# Side-chain variants of a minibinder against a Commensalibacter nitroreductase domain-containing protein

The target was a nitroreductase domain-containing protein from Commensalibacter.

Target sequence: MNLKQIIHQRYATKKYNPNKKIPADLIEQLIELLQYTPTSINSQPYHFIVTGNPDGKKRVASSMASDFFIFNHDKVIDSSHSIVICSKTSIDRNYLTKTIQKAYNDGRINSLEKVEQQVNQYMSFVDLHNKVEHNAKSWMGKQCYIALGYLLLGAAALGIDATPIEGFDSKALDKEFNLTEQGYTSLVVVTLGYHADDDIFASLPKSRLDKDDLFTFC

Starting minibinder sequence: SAEQILREIDLLAETQRPDHRARFLRFIEREARELAREKGEDPDDGSDETVAEVAAKILSFLFD

Folding the sequences together gives this model.
């Protein structure tokens, strides 16, 4: 499958076929793709909630129960799976030590002295974001949206329809999964599945700005 | 245009189950009436532009 076909064929599905489920081996490929998302300083400030059973989907959809968000509710219920992409609300030294110790254990870093040096370097980088932007949340959110881009393209490459959703009550979703107490907040919900034959949005032409509006070549 | 926005909202409504479609459309109507009042318009005879303003807010949450 070529990239040009993928980027023109995928679309934000508005109606799913509730009887078509993603095979487990393809879900595992998407989970691995998310795990290997590149992030600044390998910070990995994401957390993913993966649901594929009726009870889990209902819990995610409960954040879309208000009249304002009801137009997203059925997409969650009728999709095969949903993935909530969450961000950490902060990064501290203990967390950085965890990720960098893992890098040592995995052979990426070859001495314990380098582990301590790297923790100090990365903590200074996080401190810079806190100082310049008054908190690192914006920076961490950008890292999590790299995973969103990976997921949307990866799903399309596997023939899976995917829809990112920002139209949900994030406070309700955070409460439903006790995310705040775990140091996380929800950013975006991604529904995954197969579009219904009668999803009228499948046949609408895409619209994007002209290349001259979007690109500078030099 | 207001016409294009209202058409898009109607297409979105068609993707909904009947009971959620009804809630969705009633919400838009209710919000448009409130907005008409804030503008000093007749809420029972709201303009397409006022209804489209509410619809555009909902459409701003859609990815394409």
């Amino acid at each position: 499958m070529n990239l040009k076909q993928i980027i023109h064929q995928r679309y934000a599905t508005k109606k799913y076929n509730p009887n078509k489920k993603i095979p487990a081996d393809l879900i595992e490929q998407l989970i691995e793709l998310l795990q290997y998302t590149p992030t600044s300083i390998n910070s990995q400030p994401y957390h993913f909630i993966v649901t594929g059973n009726p009870d889990g989907k209902k819990r995610v959809a409960s954040s879309m129960a208000s009249d304002f968000f009801i137009f997203n509710h059925d997409k969650v219920i009728d999709s095969s799976h949903s993935i909530v992409i969450c961000s950490k609300t902060s990064i501290d030294r203990n967390y950085l030590t965890k990720t960098i110790q893992k890098a040592y254990n995995d052979g990426r870093i070859n001495s314990l002295e380098k582990v301590e040096q790297q923790v100090n370097q990365y903590m200074s980088f996080v401190d810079l974001h806190n100082k310049v932007e008054h908190n690192a949340k914006s920076w961490m959110g950008k890292q999590c949206y790299i995973a969103l881009g990976y997921l949307l393209l990866g799903a399309a490459a596997l023939g899976i329809d995917a829809t990112p959703i920002e139209g949900f009550d994030s406070k309700a979703l955070d409460k439903e999964f006790n995310l705040t107490e775990q140091g996380y907040t929800s950013l975006v919900v991604v529904t995954l599945g197969y579009h219904a034959d009668d999803d009228i949005f499948a046949s609408l032409p895409k619209s994007r700005l002209d290349k001259d509006d979007l690109f500078t070549f030099c | 245009s207001a016409e294009q926005i209202l058409r898009e909202i109607d297409l979105l409504a068609e993707t909904q189950r009947p009971d959620h479609r009804a809630r969705f459309l009633r919400f838009i109507e209710r919000e448009a009436r409130e907005l008409a009042r804030e503008k000093g318009e007749d809420p029972d005879d709201g303009s397409d532009e006022t209804v489209a303003e509410v619809a555009a807010k909902i459409l701003s949450f859609l990815f394409d």

All structures and binding outcomes described here were predicted by computation, and none was measured.

## Trial 1: E8→L + R17→N

The binder carrying E8→L + R17→N was far inferior to the starting design by the score. Binder R17 had held target D74 through a salt bridge and a backbone hydrogen bond, whereas E8 only grazed target F201. The shorter, neutral asparagine cannot form a salt bridge, but the variant could not be placed reliably, and neither mutation was tested alone.

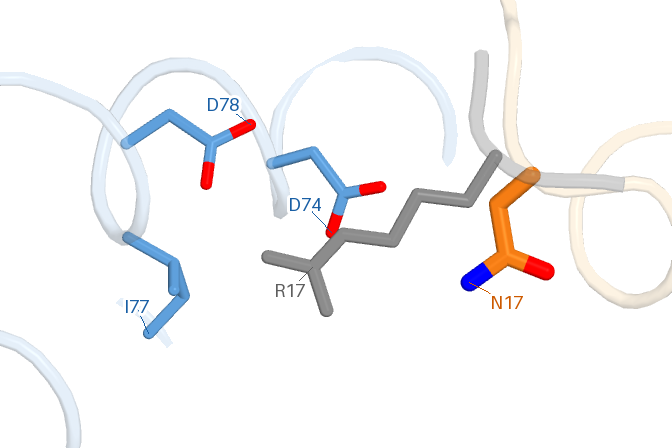
R17→N near target D74, I77 and D78, with the old side chain gray, the new one orange and target residues blue. Here and below, any dashes link polar atoms that lie close in one sampled model; the description keeps to bonds found in a majority of the models.

## Trial 2: L12→A

L12→A was inferior to the starting design by the score. From the binder's first helix, leucine had rested against target F71; alanine merely brushed target F201. Binder Q16 also lost its hydrogen bond to the target F71 backbone. A methyl group was probably too small to cover the aromatic ring.

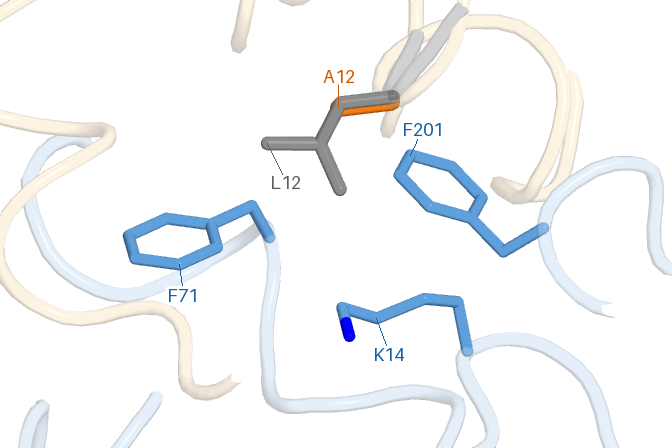
L12→A with target K14, F71 and F201.

## Trial 3: R30→K

R30→K left the score essentially unchanged, and the starting design remained the current lead. Arginine in the binder's second helix had formed a salt bridge with target D67, while lysine found no lasting partner. That bridge seemed dispensable, perhaps because binder R23 also paired with the same aspartate.

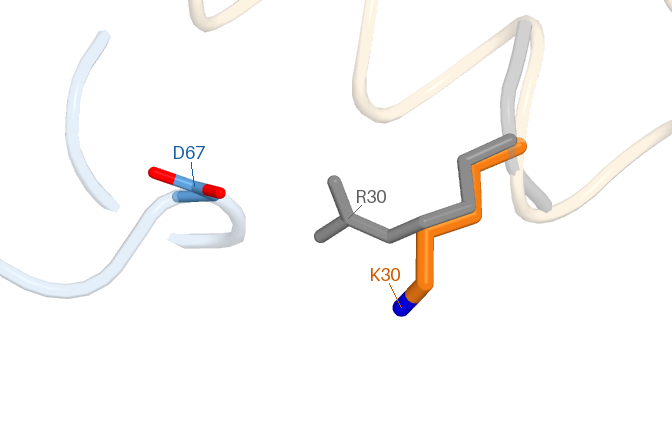
R30→K with target D67.

## Trial 4: Q16→H

By the score, Q16→H proved inferior to the current lead. Glutamine, in the loop after the binder's first helix, had lain against target F71 and hydrogen-bonded to its backbone. A rigid imidazole may not reproduce that geometry, although the variant's placement was too uncertain to show this.

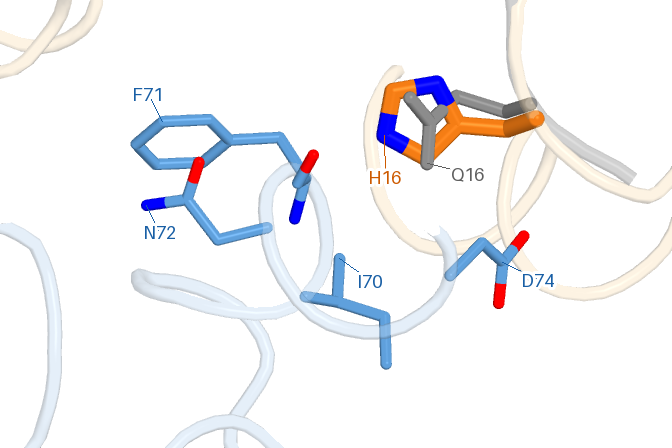
Q16→H with target I70, F71, N72 and D74.

## Trial 5: F63→W

F63→W was superior by the score and became the current lead. In the binder's C-terminal tail, tryptophan preserved the backbone hydrogen bond to target K14 and the contacts with P164 and E166, and also reached target L148. The larger ring plausibly filled this site more completely. Elsewhere, binder H20 gained packing against target D74, while binder Q16 lost its hydrogen bond.

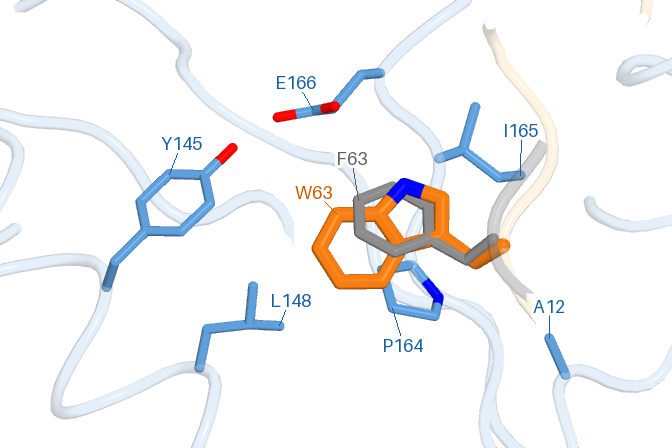
F63→W with target Y145, L148, P164 and E166.

## Trial 6: E14→M + F27→D

Combining E14→M + F27→D gave a design far inferior by the score. Binder position 14 only skimmed target K15 with either residue. In the binder's second helix, F27 had covered target D67 and F68; aspartate lost the F68 contact and set a negative charge beside D67. Binder I58 and F61 also lost contacts. Repulsion and lost aromatic packing were likely causes, though the mutations were not separated.

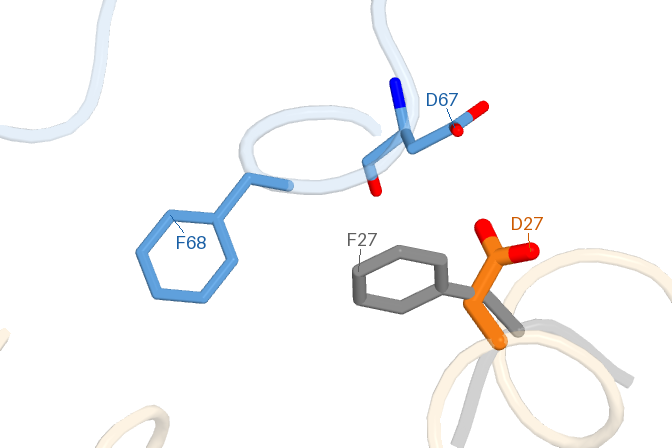
F27→D with target D67 and F68.

## Trial 7: T15→S + F27→E

T15→S + F27→E was far inferior to the current lead by the score. No dependable model of the complex emerged. Binder T15 had touched target K14 and F201, and serine lacks its methyl group. Glutamate at binder position 27 would again replace a ring with an acid near target D67. Either change could have contributed.

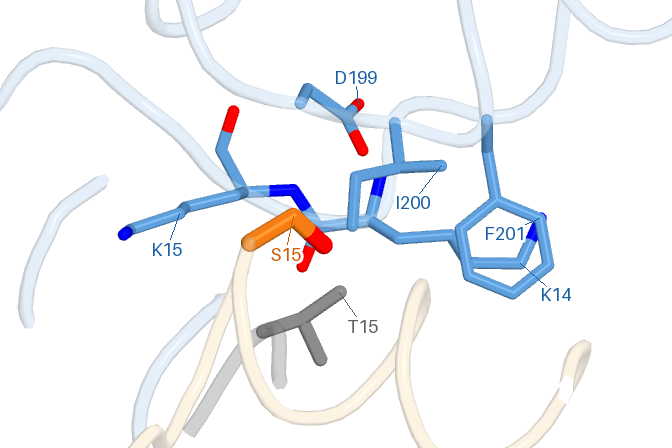
T15→S, laid onto the earlier design's pose, with target K14, K15, I200 and F201.

## Trial 8: I58→V

With I58→V, the design was inferior by the score. Valine in the binder's third helix still met target F68 and F71, but binder F24 lost target I70, and binder R17 and H20 each lost an interaction with target D74. Although binder Q16 regained its hydrogen bond, the smaller side chain may have changed how the neighboring helix sat.

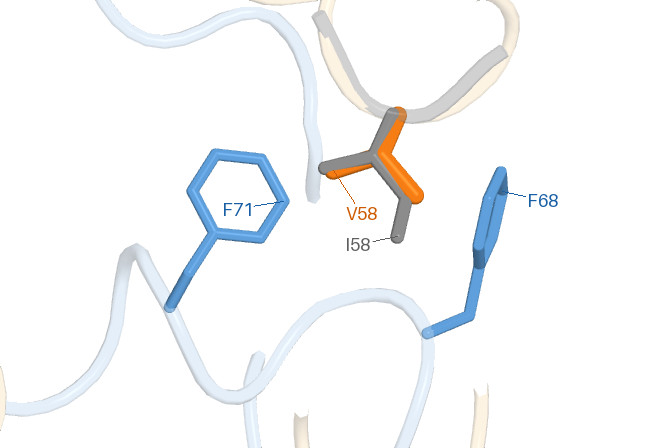
I58→V with target F68 and F71.

## Trial 9: K57→L + I58→L

The pair K57→L + I58→L came out inferior by the score. Binder position 57 had no persistent target contact in the current lead or the variant. L58 still touched target F68 and F71, yet binder F24 again lost target I70. Together with the valine result, this suggested a preference for isoleucine's shape, although an effect of K57→L could not be excluded.

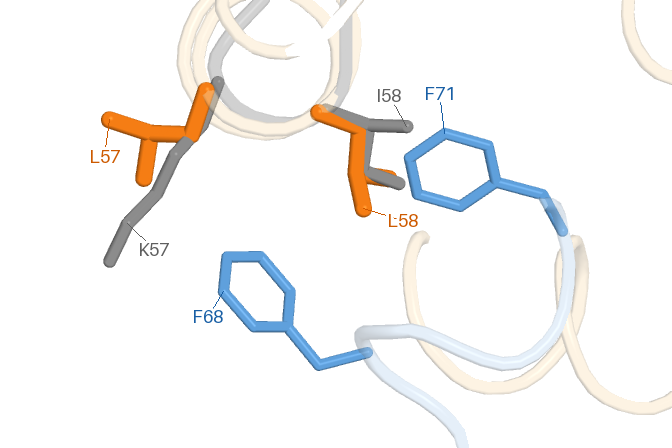
K57→L + I58→L with target F68 and F71.

## Trial 10: L11→M

L11→M proved superior by the score and joined W63 in the current lead. Leucine in the binder's first helix had contacted target I200 and F201; the longer, flexible methionine kept both and extended to L204. Wider coverage of this hydrophobic patch probably explained the gain. It came even though binder R17 lost its salt bridge to target D74 and binder W63 lost touch with target L148.

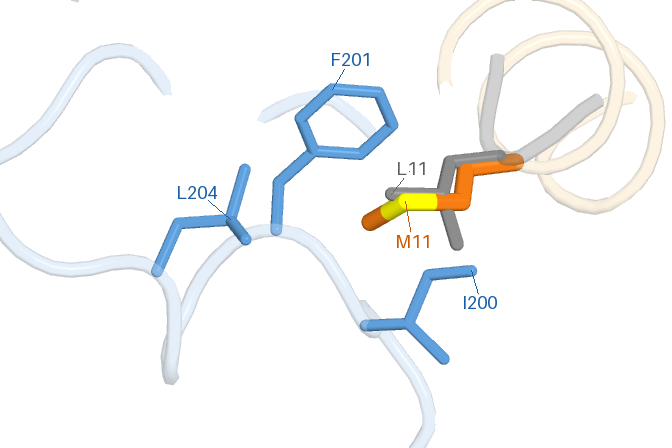
L11→M with target I200, F201 and L204.

## Trial 11: R17→K + D64→R

R17→K + D64→R was level with the current lead by the score and was not retained. Lysine reproduced the contacts of binder R17, including its salt bridge, now with target D78. At the binder's terminus, R64 gave up the salt bridge to target R208 but kept the backbone hydrogen bond. A terminal acidic side chain appeared unnecessary, though added contacts from binder W63 to target L148 and E166 may have compensated.

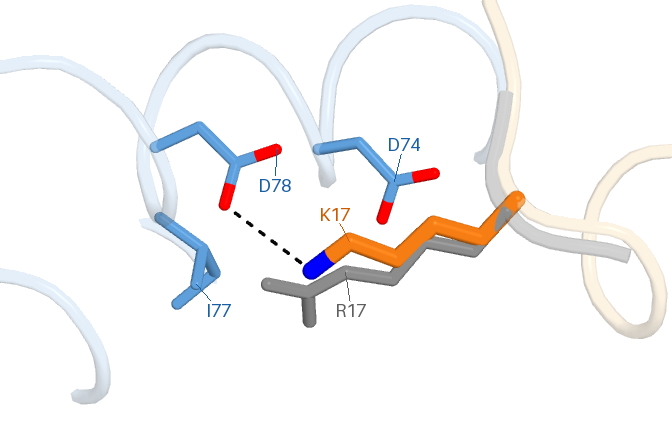
R17→K with target D74, I77 and D78.

## Trial 12: L62→F

By the score, L62→F was far inferior to the current lead. Both residues in the binder's tail lay against target K14 and F71. Binder F61 lost its contact with target F71, while binder Q16, R17 and W63 gained interactions. Crowding by the new ring was possible, but the contacts did not explain so large a decline.

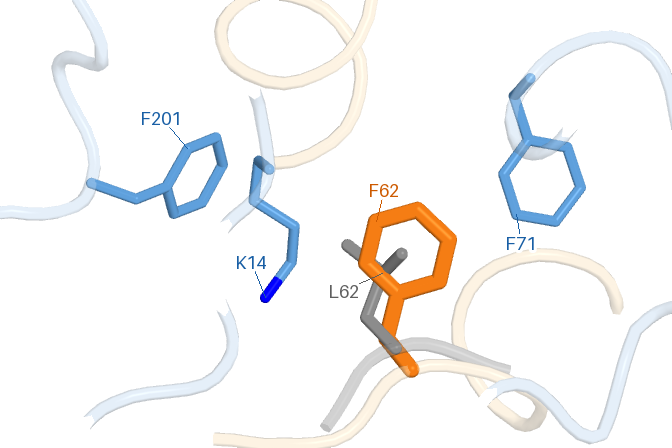
L62→F with target K14, F71 and F201.

## Trial 13: G46→P + D64→S

G46→P + D64→S yielded a design superior by the score, and both mutations entered the current lead. Binder S64 replaced the salt bridge to target R208 with a hydrogen bond and retained the backbone interaction. Position 46, in a binder loop, had no regular target partner before or after, but proline may have stiffened that loop. This trial alone could not apportion the benefit.

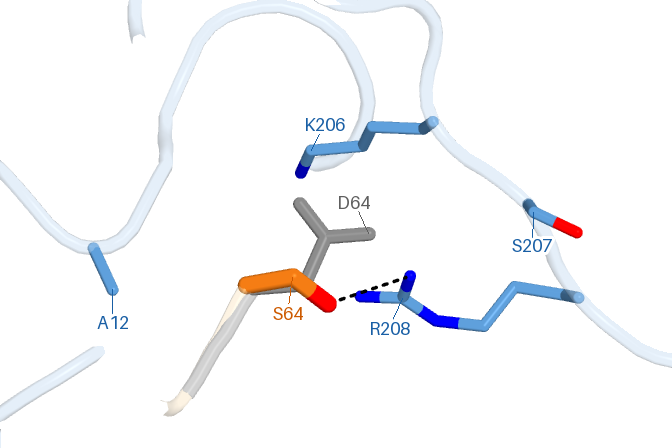
D64→S with target K206, S207 and R208.

## Trial 14: F61→P

F61→P made the design far inferior by the score. At the end of the binder's third helix, phenylalanine had contacted target F68, F69, F71, E166 and G167. Proline kept only a glancing contact with E166, and binder S64 lost its backbone hydrogen bond to target R208. Removal of the ring was the likely cause, perhaps compounded by distortion of the helix.

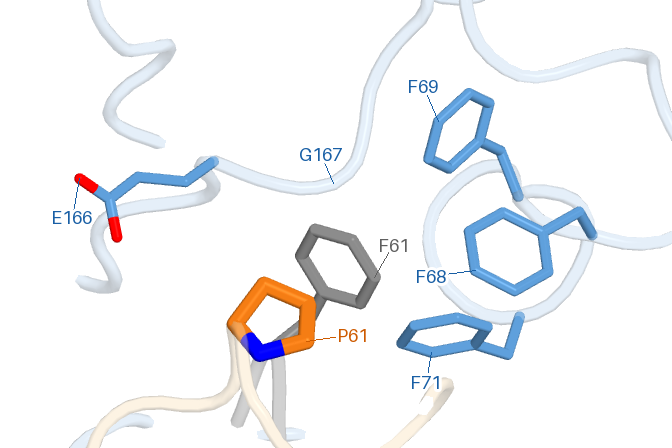
F61→P with target F68, F69, F71, E166 and G167.

## Trial 15: E14→D + F61→D

The E14→D + F61→D variant was far inferior by the score. Binder position 14 stayed at the margin of the interface. D61 still touched target F71 and formed hydrogen bonds to target N72 and the G167 backbone, but it abandoned F68 and F69 and approached the like charge of E166. The polar bonds apparently could not replace aromatic packing, although E14→D may have shared responsibility.

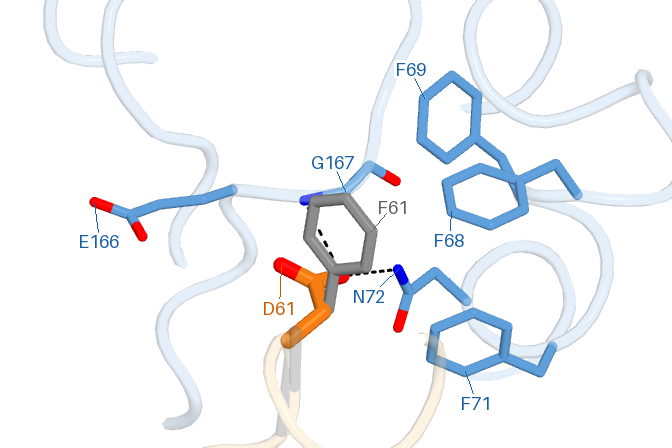
F61→D with target F68, F69, F71, N72, E166 and G167.

## Trial 16: L12→I + F27→V

Against the current lead, L12→I + F27→V was inferior by the score. Binder I12 kept target F71 and added F201, while binder V27 still reached target D67 and F68. Despite some gains elsewhere, binder T15 lost target K14, and binder R17 lost its hold on target D74. The β-branched replacements may have shifted the binder, but their separate effects remained unknown.

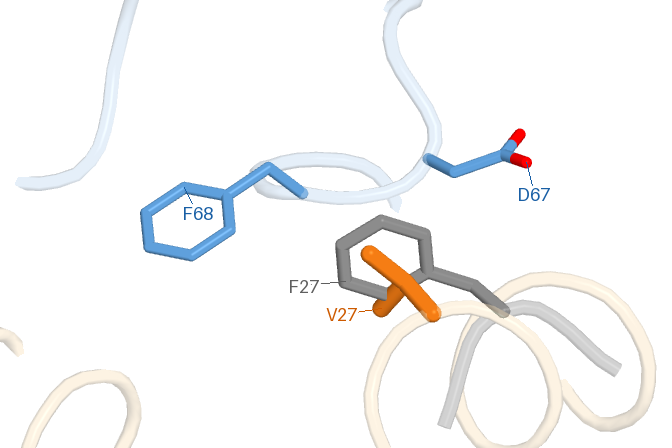
F27→V with target D67 and F68.

## Trial 17: L12→S + W63→I

L12→S + W63→I proved far inferior by the score. Binder S12 scarcely reached target F71, where leucine had been seated. Binder I63 still contacted target P164 and E166, but its backbone hydrogen bond moved from target K14 to P164. Binder F61 gained backbone hydrogen bonds and S64 lost one, suggesting a rearranged tail. Reduced hydrophobic bulk at either mutated position could have mattered.

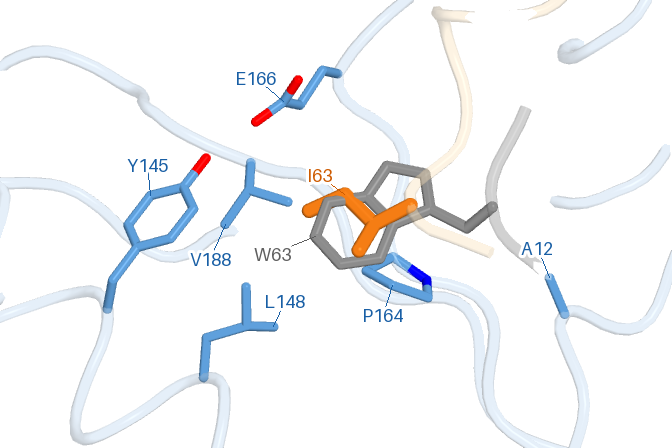
W63→I with target Y145, L148, P164 and E166.

## Trial 18: S64→D

The reversion S64→D was comparable to the current lead by the score, so serine stayed. Aspartate restored the salt bridge to target R208 and kept the backbone hydrogen bond. Since the two residues performed alike with binder P46 present, the gain in trial 13 probably came from the proline.

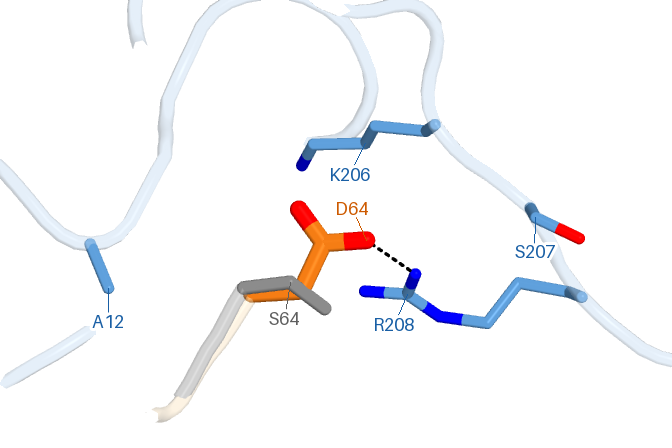
S64→D with target K206, S207 and R208.

## The design with L11→M + G46→P + F63→W + D64→S

The best design of the series carried L11→M + G46→P + F63→W + D64→S. It was far superior to the starting design by the score, and its interface was predicted with confidence.

Final sequence: SAEQILREIDMLAETQRPDHRARFLRFIEREARELAREKGEDPDDPSDETVAEVAAKILSFLWS

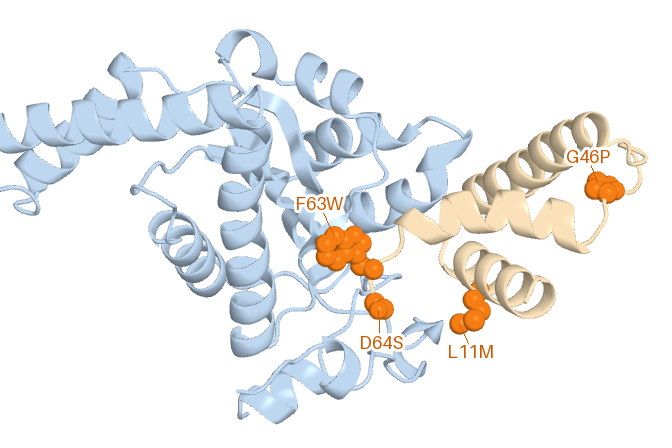
The final complex, with the target pale blue, the binder pale orange and the side chains that differ from the start as orange spheres.

## What the predictions favored

The predictions favored close hydrophobic coverage of target F68, F69, I70 and F71, supplied by binder L12, F24, F27, I58, F61 and L62. Shape appeared to matter as well as hydrophobicity: the preferred residues were phenylalanine at 27 and 61, isoleucine at 58 and leucine at 12 and 62. Beyond this core, methionine at binder position 11 suited target I200, F201 and L204, and tryptophan at 63 suited the site by target P164 and E166.

Among polar binder positions, the models favored glutamine at 16 beside target F71 and a long, positive side chain at 17 near target D74 and D78. Salt bridges from binder positions 30 and 64 seemed optional, and proline at 46 probably helped without lasting target contact. The changes to avoid, some tested only in pairs, were acids facing target D67 or E166, small residues at binder position 12, histidine at 16, proline at 61 and phenylalanine at 62.